Reshaping a nanobody against an acyl carrier protein

The surface this nanobody covered on the acyl carrier protein from Desulfoluna was mostly helical, a strip of exposed aliphatic side chains set among acidic residues and serines. All structures and binding effects described here were computed, and none was measured.

Target sequence: MTVLGKIQATLADILDVDAENIGTETYLFRDLDVESIDLLELAVSLSSEFNIDVNDDEVFLKTLRVYLSEPGDHITDTRAYLMEKYPYLTASRVDEILADQEGGPVLKVKDIADYVTWRSDAA

Starting nanobody, numbered sequentially along the chain rather than by an antibody scheme: QVQLQESGGGLVQAGGSLRLSCAASGSTSSIYIMGWYRQAPGKEREQVAGITNLGNTAYADSVKGRFTISRDNDTVYLQMNSLKPEDTAVYYCAAKELRRRGSGLSVDYWGQGTQVTVSS

Folding the sequences together gives this model.
Amino acid sequence: MTVLGKIQATLADILDVDAENIGTETYLFRDLDVESIDLLELAVSLSSEFNIDVNDDEVFLKTLRVYLSEPGDHITDTRAYLMEKYPYLTASRVDEILADQEGGPVLKVKDIADYVTWRSDAA
Amino acid sequence: QVQLQESGGGLVQAGGSLRLSCAASGSTSSIYIMGWYRQAPGKEREQVAGITNLGNTAYADSVKGRFTISRDNDTVYLQMNSLKPEDTAVYYCAAKELRRRGSGLSVDYWGQGTQVTVSS
Repeated sequence: MTVLGKIQATLADILDVDAENIGTETYLFRDLDVESIDLLELAVSLSSEFNIDVNDDEVFLKTLRVYLSEPGDHITDTRAYLMEKYPYLTASRVDEILADQEGGPVLKVKDIADYVTWRSDAA
Repeated sequence: QVQLQESGGGLVQAGGSLRLSCAASGSTSSIYIMGWYRQAPGKEREQVAGITNLGNTAYADSVKGRFTISRDNDTVYLQMNSLKPEDTAVYYCAAKELRRRGSGLSVDYWGQGTQVTVSS
């Protein structure tokens, strides 16, 4: 089973939904209505399934959401910041996020798969 | 089998505090997440707070900064400060075992629930 396939199955189990409704472009928050304990369970499940140390701030883009929701001018180049902070995101995905952020939380299933692959290569 | 026993619910005035406890007994060695859910009358059950066997925690946005989950062995606590009438609900302790099979179940064990009532 592929990395993506395992993540789809894990999400389906956690959320009690059909795995066929979960694609690469599926939003965790906007489409699946994921909540805080679901994310905690997902992090534990990914760590166990793939034998990696999952960092919640990295994988769930927690810092991004907090930073973008607060007034301030701490970063002069948001694109460069995101690429440095989240090295598993491609340049194309970062551009997509920046164009998409006004629609709410941007985290997608494909981001989780890319994180797992990146973290597994570093192990 | 795992049994979950809640305690600490009750009636409290707005702005007050309560501490909920949940003691797990039985075959607890495979429990990897414990947490609290709540259900107000006429509403769906919602997630409140969770804690892993490694101490990582998560909170619903509506309670963040006011509620603190903690763990001491097989007992989990929910410290609830600055309570609001909107926090009125039955609070359920929940536990999840680590499994790799798709069972379709998100929680393996539920407590019986403890009523929290916050008066204005």

In the starting model, CDR1 residues Y32 and I33 and CDR2 residues T52 and A58 gathered around the target's L40, E41 and V44. Framework residues Y37 and Q47 lay against target I37, and K96 of CDR3 formed a salt bridge with target E41. Each step made substitutions in the incumbent, the best nanobody up to that point.

The first step combined I33->T and S106->R, and the variant was predicted to perform worse than the incumbent. I33 had packed against target L40 and E41, while S106 in CDR3 only grazed target I14. The variant could not be placed reliably. Threonine offers less nonpolar surface, a plausible cost, but the arginine's share could not be separated.

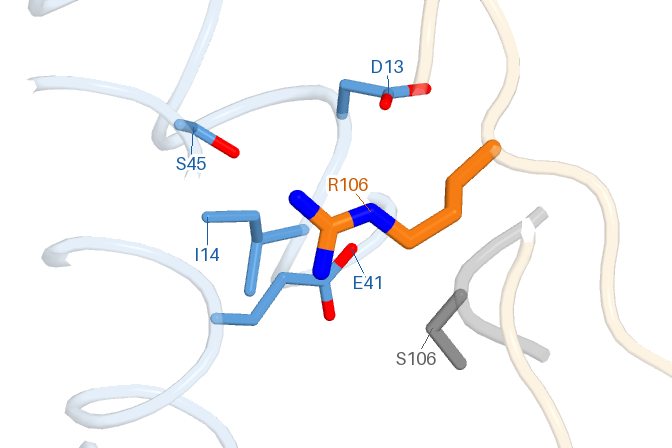
S106->R overlaid on the earlier pose near target D13 and I14, with the old side chain gray, the new one orange and target residues blue. In every panel, a dashed line is a polar contact in that particular model; only those that persist from model to model count as bonds in the text.

A nanobody carrying G50->R and G102->I underperformed the incumbent in predicted binding. G50 in CDR2 had just brushed target I37 and L40, and G102 in CDR3 had no lasting contact. No dependable pose emerged, but a long, charged arginine seemed ill suited to a spot beside two aliphatic residues.

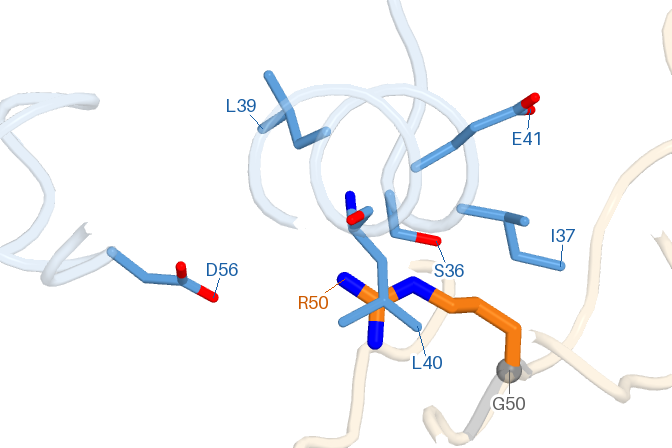
G50->R overlaid on the earlier pose near target I37, L40 and E41.

For A58->K, the predicted outcome was a loss of affinity. The alanine had rested against target S36 and L40, and with lysine the binding geometry became uncertain. Although the target is acidic, this position probably lacked room for a long cation.

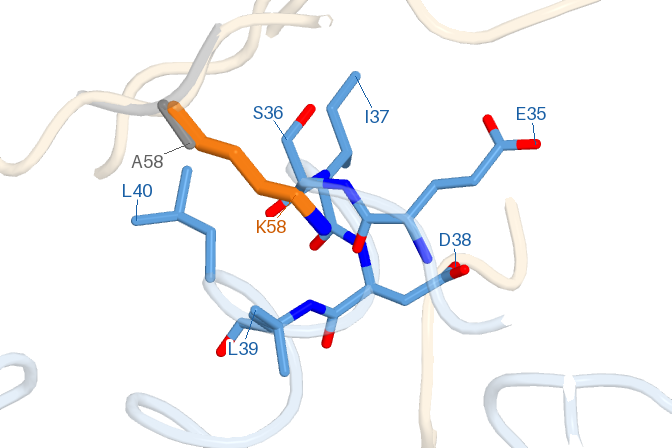
A58->K overlaid on the earlier pose near target S36 and L40.

With G50->N, Y59->R and L105->I set against the incumbent, the computed advantage went to the incumbent. Y59 in CDR2 had hydrogen-bonded to target S36 through its backbone, and L105 in CDR3 had skimmed target D13. The variant's placement was unresolved, so blame could not be assigned, though asparagine again put polar bulk beside target I37 and L40.

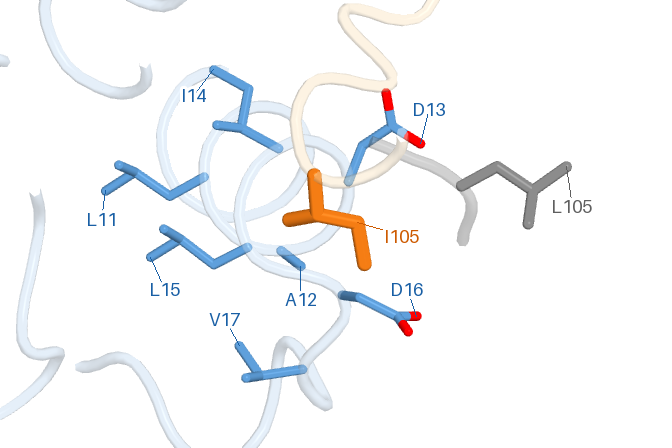
L105->I overlaid on the earlier pose near target D13 and I14.

When T57->N and Y59->F were introduced, predicted binding declined. T57 in CDR2 had been at the fringe of target L40, and the bond from Y59 to target S36 did not use the hydroxyl that phenylalanine lacks. The old contacts did not explain the decline, and the new ones were uncertain.

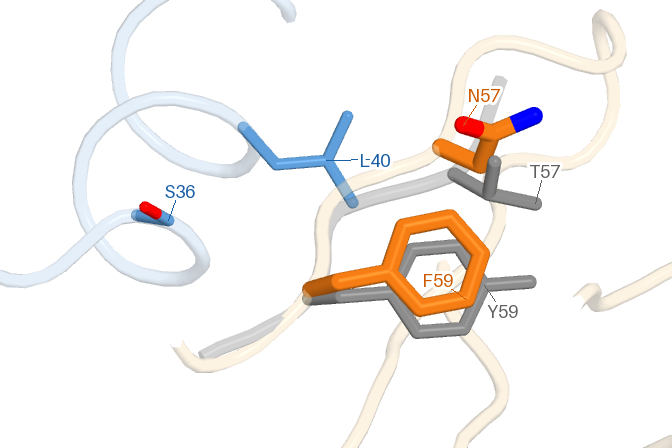
Y59->F and T57->N with target S36 and L40.

The T57->I, G104->T variant was predicted to perform better, and it became the incumbent. Isoleucine touched target L40 as lightly as threonine had. In CDR3, G104 had grazed target D13 and D16, and T104 grazed only D13. These contacts gave no clear reason for the gain, although replacing glycine may have stiffened the loop.

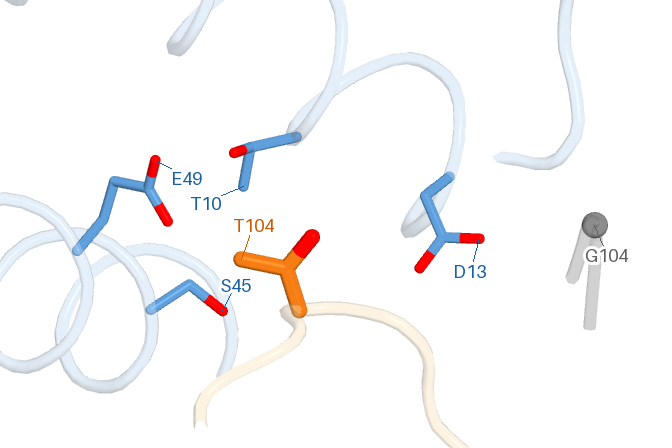
G104->T near target T10 and D13, with the old binder overlaid on the new pose.

Carrying I33->N alone, the nanobody fell far short of the incumbent in modelled binding and had no well-defined pose. Asparagine is close to isoleucine in size but polar, which suggested that covering target L40 and the stem of E41 called for a hydrophobic side chain.

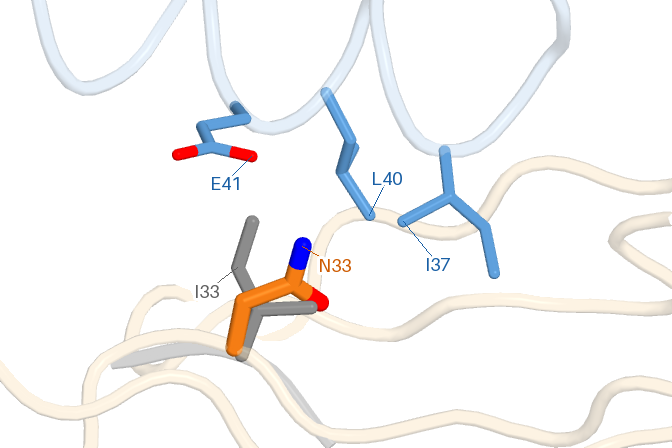
I33->N overlaid on the earlier pose near target I37, L40 and E41.

For N56->F, I57->Y and T104->N together, the prediction was a large loss of affinity. The two CDR2 residues had only skirted target L40, as T104 had target D13. Two adjacent aromatic rings may have crowded that edge, but without a trustworthy pose the CDR3 change remained a suspect too.

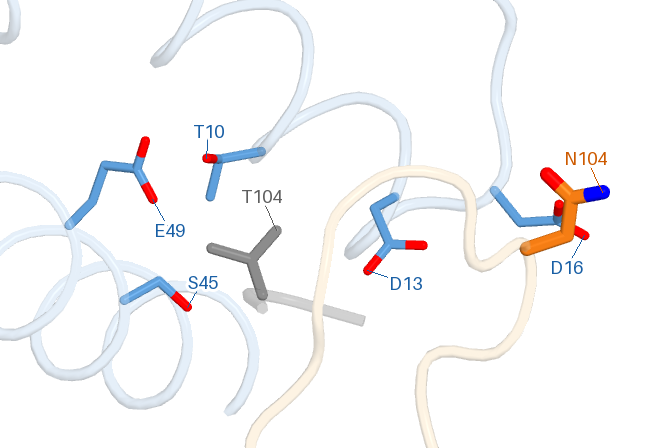
T104->N overlaid on the earlier pose near target T10 and D13.

Comparing G50->Y with the incumbent gave the incumbent a wide predicted advantage, and the variant's position on the target was unclear. Charged, polar and now aromatic replacements had all appeared in losing variants, this one on its own. I inferred that glycine's slight contact with target I37 and L40 marked a tight space.

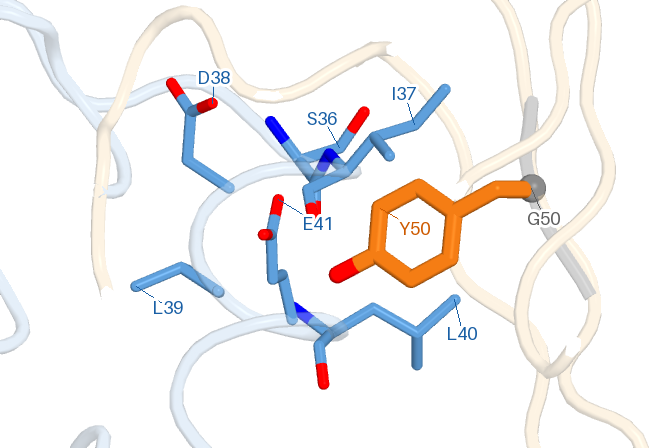
G50->Y overlaid on the earlier pose near target I37 and L40.

When Y32->R and I33->N went in together, computed binding dropped sharply. Y32 had hydrogen-bonded to target E41 and packed against it and V44. Arginine could in principle pair with the glutamate, but no convincing complex formed. Since I33->N had been very costly alone, little could be learned about position 32.

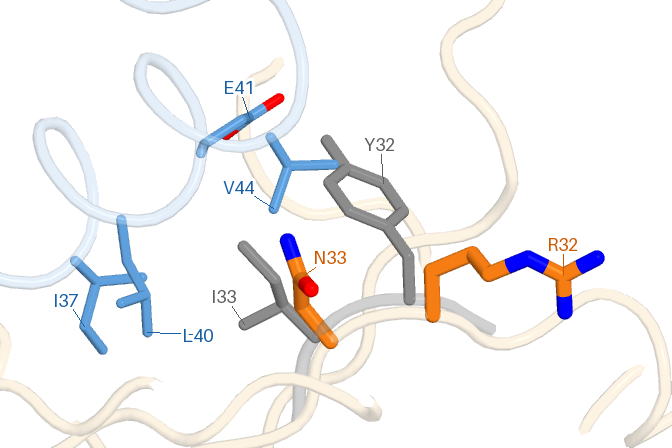
Y32->R and I33->N overlaid on the earlier pose near target L40, E41 and V44.

The T52->L variant was predicted to perform worse than the incumbent. Threonine had fitted against target L40 and V44, whereas the leucine variant could not be positioned with confidence. Leucine matches those neighbours chemically, so its greater size was the likelier problem.

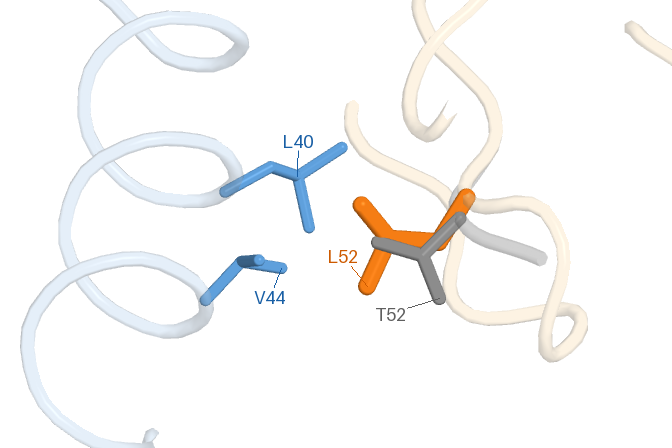
T52->L with target L40 and V44.

A nanobody with Y32->F, I33->K and T104->Y badly underperformed the incumbent in the prediction, leaving its contacts uncertain. Phenylalanine removed the hydroxyl available to target E41, lysine put a charge beside target L40, and tyrosine added bulk near target D13. The result fitted a hydrophobic preference at position 33 without isolating it.

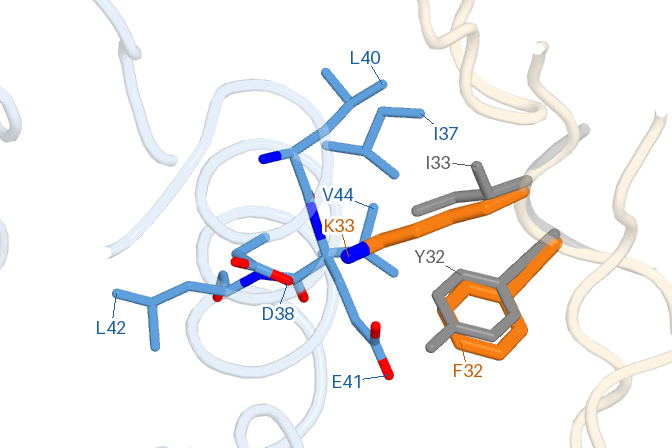
I33->K and Y32->F overlaid on the earlier pose near target L40, E41 and V44.

For T52->S with A58->G, the expected outcome was a loss of affinity. Each substitution removed a methyl group from a residue packed against target L40. No reliable pose was found, and thinning both contacts at once may have left too little support in this background.

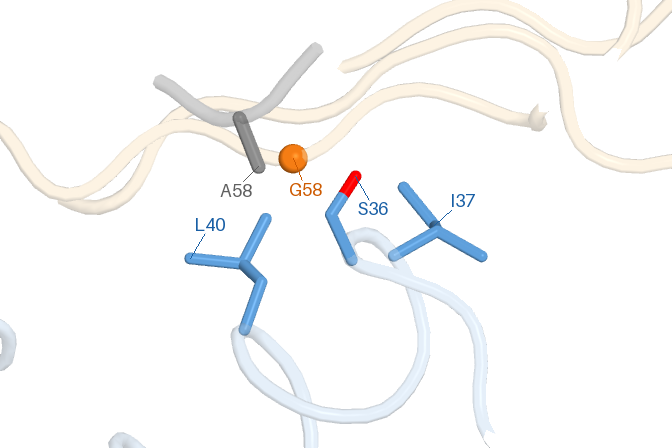
A58->G with target S36, I37 and L40.

With T52->S and L98->F weighed against the incumbent, the predicted advantage went to the variant, and both were carried forward. Serine kept the contact with target L40 but gave up V44. In CDR3, L98 had by then only brushed target S48, whereas phenylalanine lay against both S45 and S48, and the binder's Y59 regained its backbone bond to target S36. A flat ring can cover small helical side chains well, making F98 a plausible, though unproven, source of the gain.

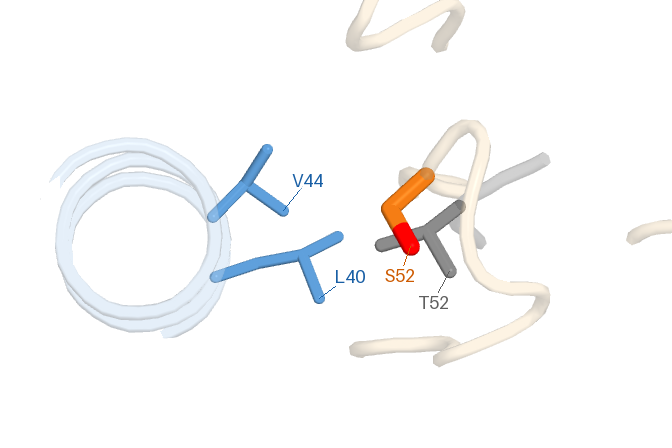
T52->S with target L40 and V44.

When S52->Y was introduced, predicted binding fell steeply. The serine had packed against target L40, and the tyrosine variant had no settled pose. Taken with the leucine result, this suggested that only small residues fitted there.

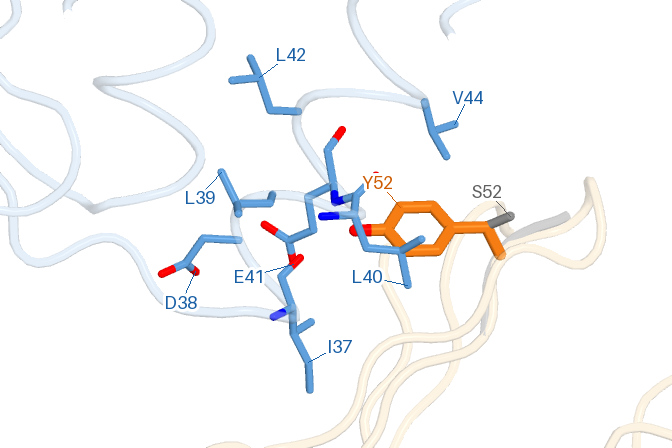
S52->Y overlaid on the earlier pose near target L40 and V44.

The A58->S, L105->K, S106->H variant was predicted to perform far worse than the incumbent. A58 had packed against target S36 and L40. By now L105 also leaned on target D13, and S106 hydrogen-bonded to it through backbone and side chain. Disturbing that arrangement may have outweighed any attraction between lysine and aspartate, but the pose was uncertain and no substitution could be singled out.

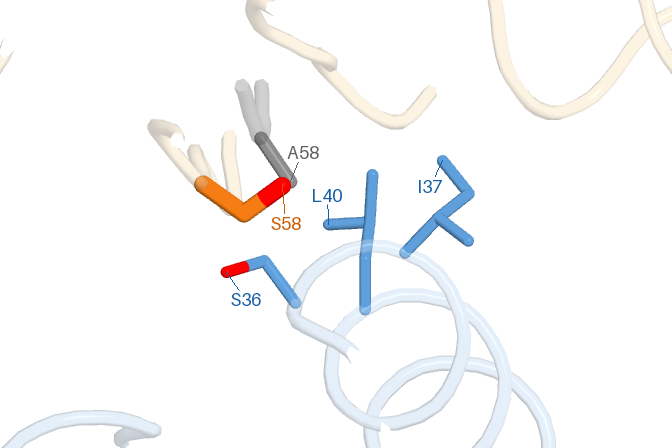
A58->S with target S36, I37 and L40.

Carrying M34->I, A58->G and S103->Y, the nanobody outperformed the incumbent in modelled binding and replaced it. Position 34 in CDR1 made no steady contact before or after, and G58 merely grazed target S36, I37 and L40. Where S103 in CDR3 had no lasting contact, tyrosine packed against target S48 and E49 and made a backbone hydrogen bond with S45.

The pose also shifted. The binder's I33 reached target V44, Y59 formed a backbone-to-backbone bond with target I37, and D61 made a backbone bond with target E35. Framework Q47 lost its packing on target E35 and its bonds to target I37 and D38. The tyrosine extended coverage of the helix, and glycine may have allowed the shift, but the credit belonged to the set.

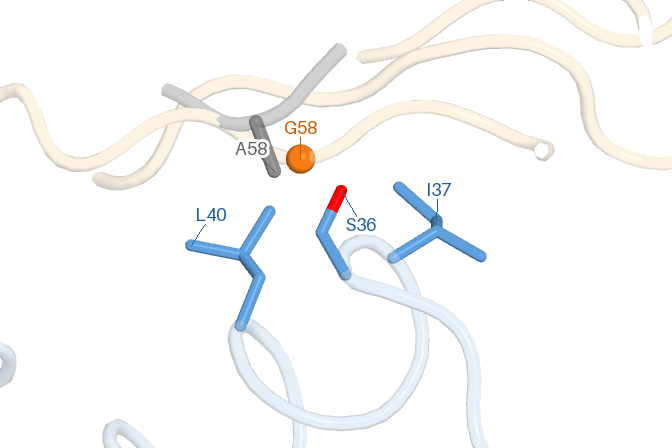
A58->G with target S36, I37 and L40.

For I57->T, which restored the original residue, the predicted outcome was a gain of affinity, and it was kept. Both side chains only skimmed target L40, but the binder's Y59 added a backbone-to-backbone bond with target S36. Threonine probably suited this peripheral site and let the nearby backbone settle. In hindsight, G104->T may have driven the earlier gain, though the background had since changed.

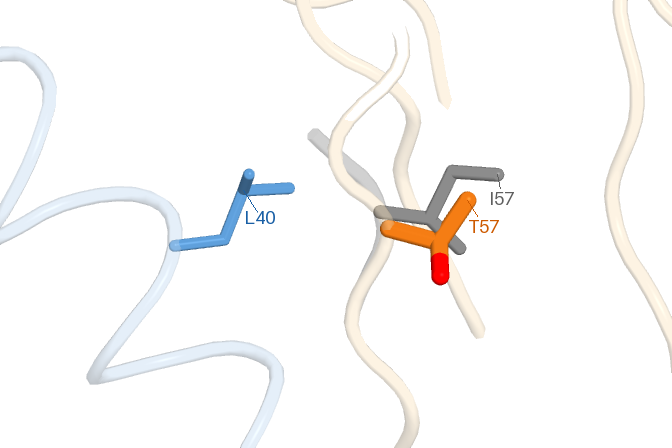
I57->T with target L40.

That variant was the best overall, with a confidently modelled interface and far better predicted binding than the start. It retained M34->I, T52->S, A58->G, L98->F, S103->Y and G104->T.

Final nanobody: QVQLQESGGGLVQAGGSLRLSCAASGSTSSIYIIGWYRQAPGKEREQVAGISNLGNTGYADSVKGRFTISRDNDTVYLQMNSLKPEDTAVYYCAAKEFRRRGYTLSVDYWGQGTQVTVSS

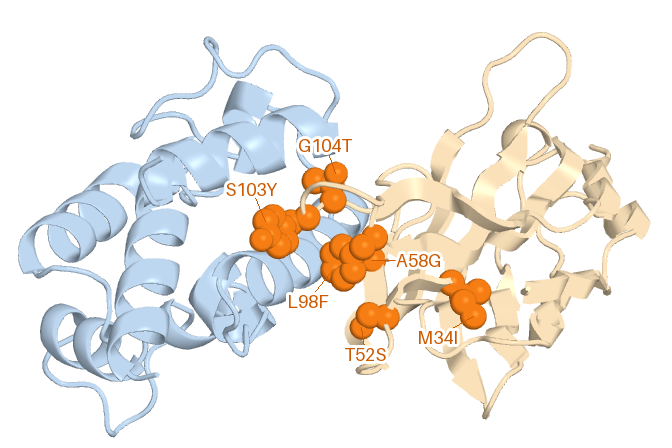
The whole final complex, with the target pale blue, the binder pale orange and the side chains that differ from the start as orange spheres.

Overall, the predictions favored a hydrophobic cover for the target's L40, E41 and V44, centred on the binder's I33, with Y32, F98 and L105 also on V44. They favored small CDR2 residues beside target L40, namely glycine at 50, serine or threonine at 52, and alanine or, in the shifted pose, glycine at 58. Threonine was preferred to isoleucine at 57, and the backbone of Y59 paired with target S36 and I37.

In CDR3, the favored designs laid aromatic rings at 98 and 103 over target S48 and its neighbours, with T104 packing on target T10 and hydrogen-bonding to D13. Positive charge sat where it had a partner, K96 with target E41 and R99 with target D13, although neither was varied. The predictions argued against a polar residue at 33, bulk at 50, 52 or 58, and adding lysine or arginine merely because the target is acidic.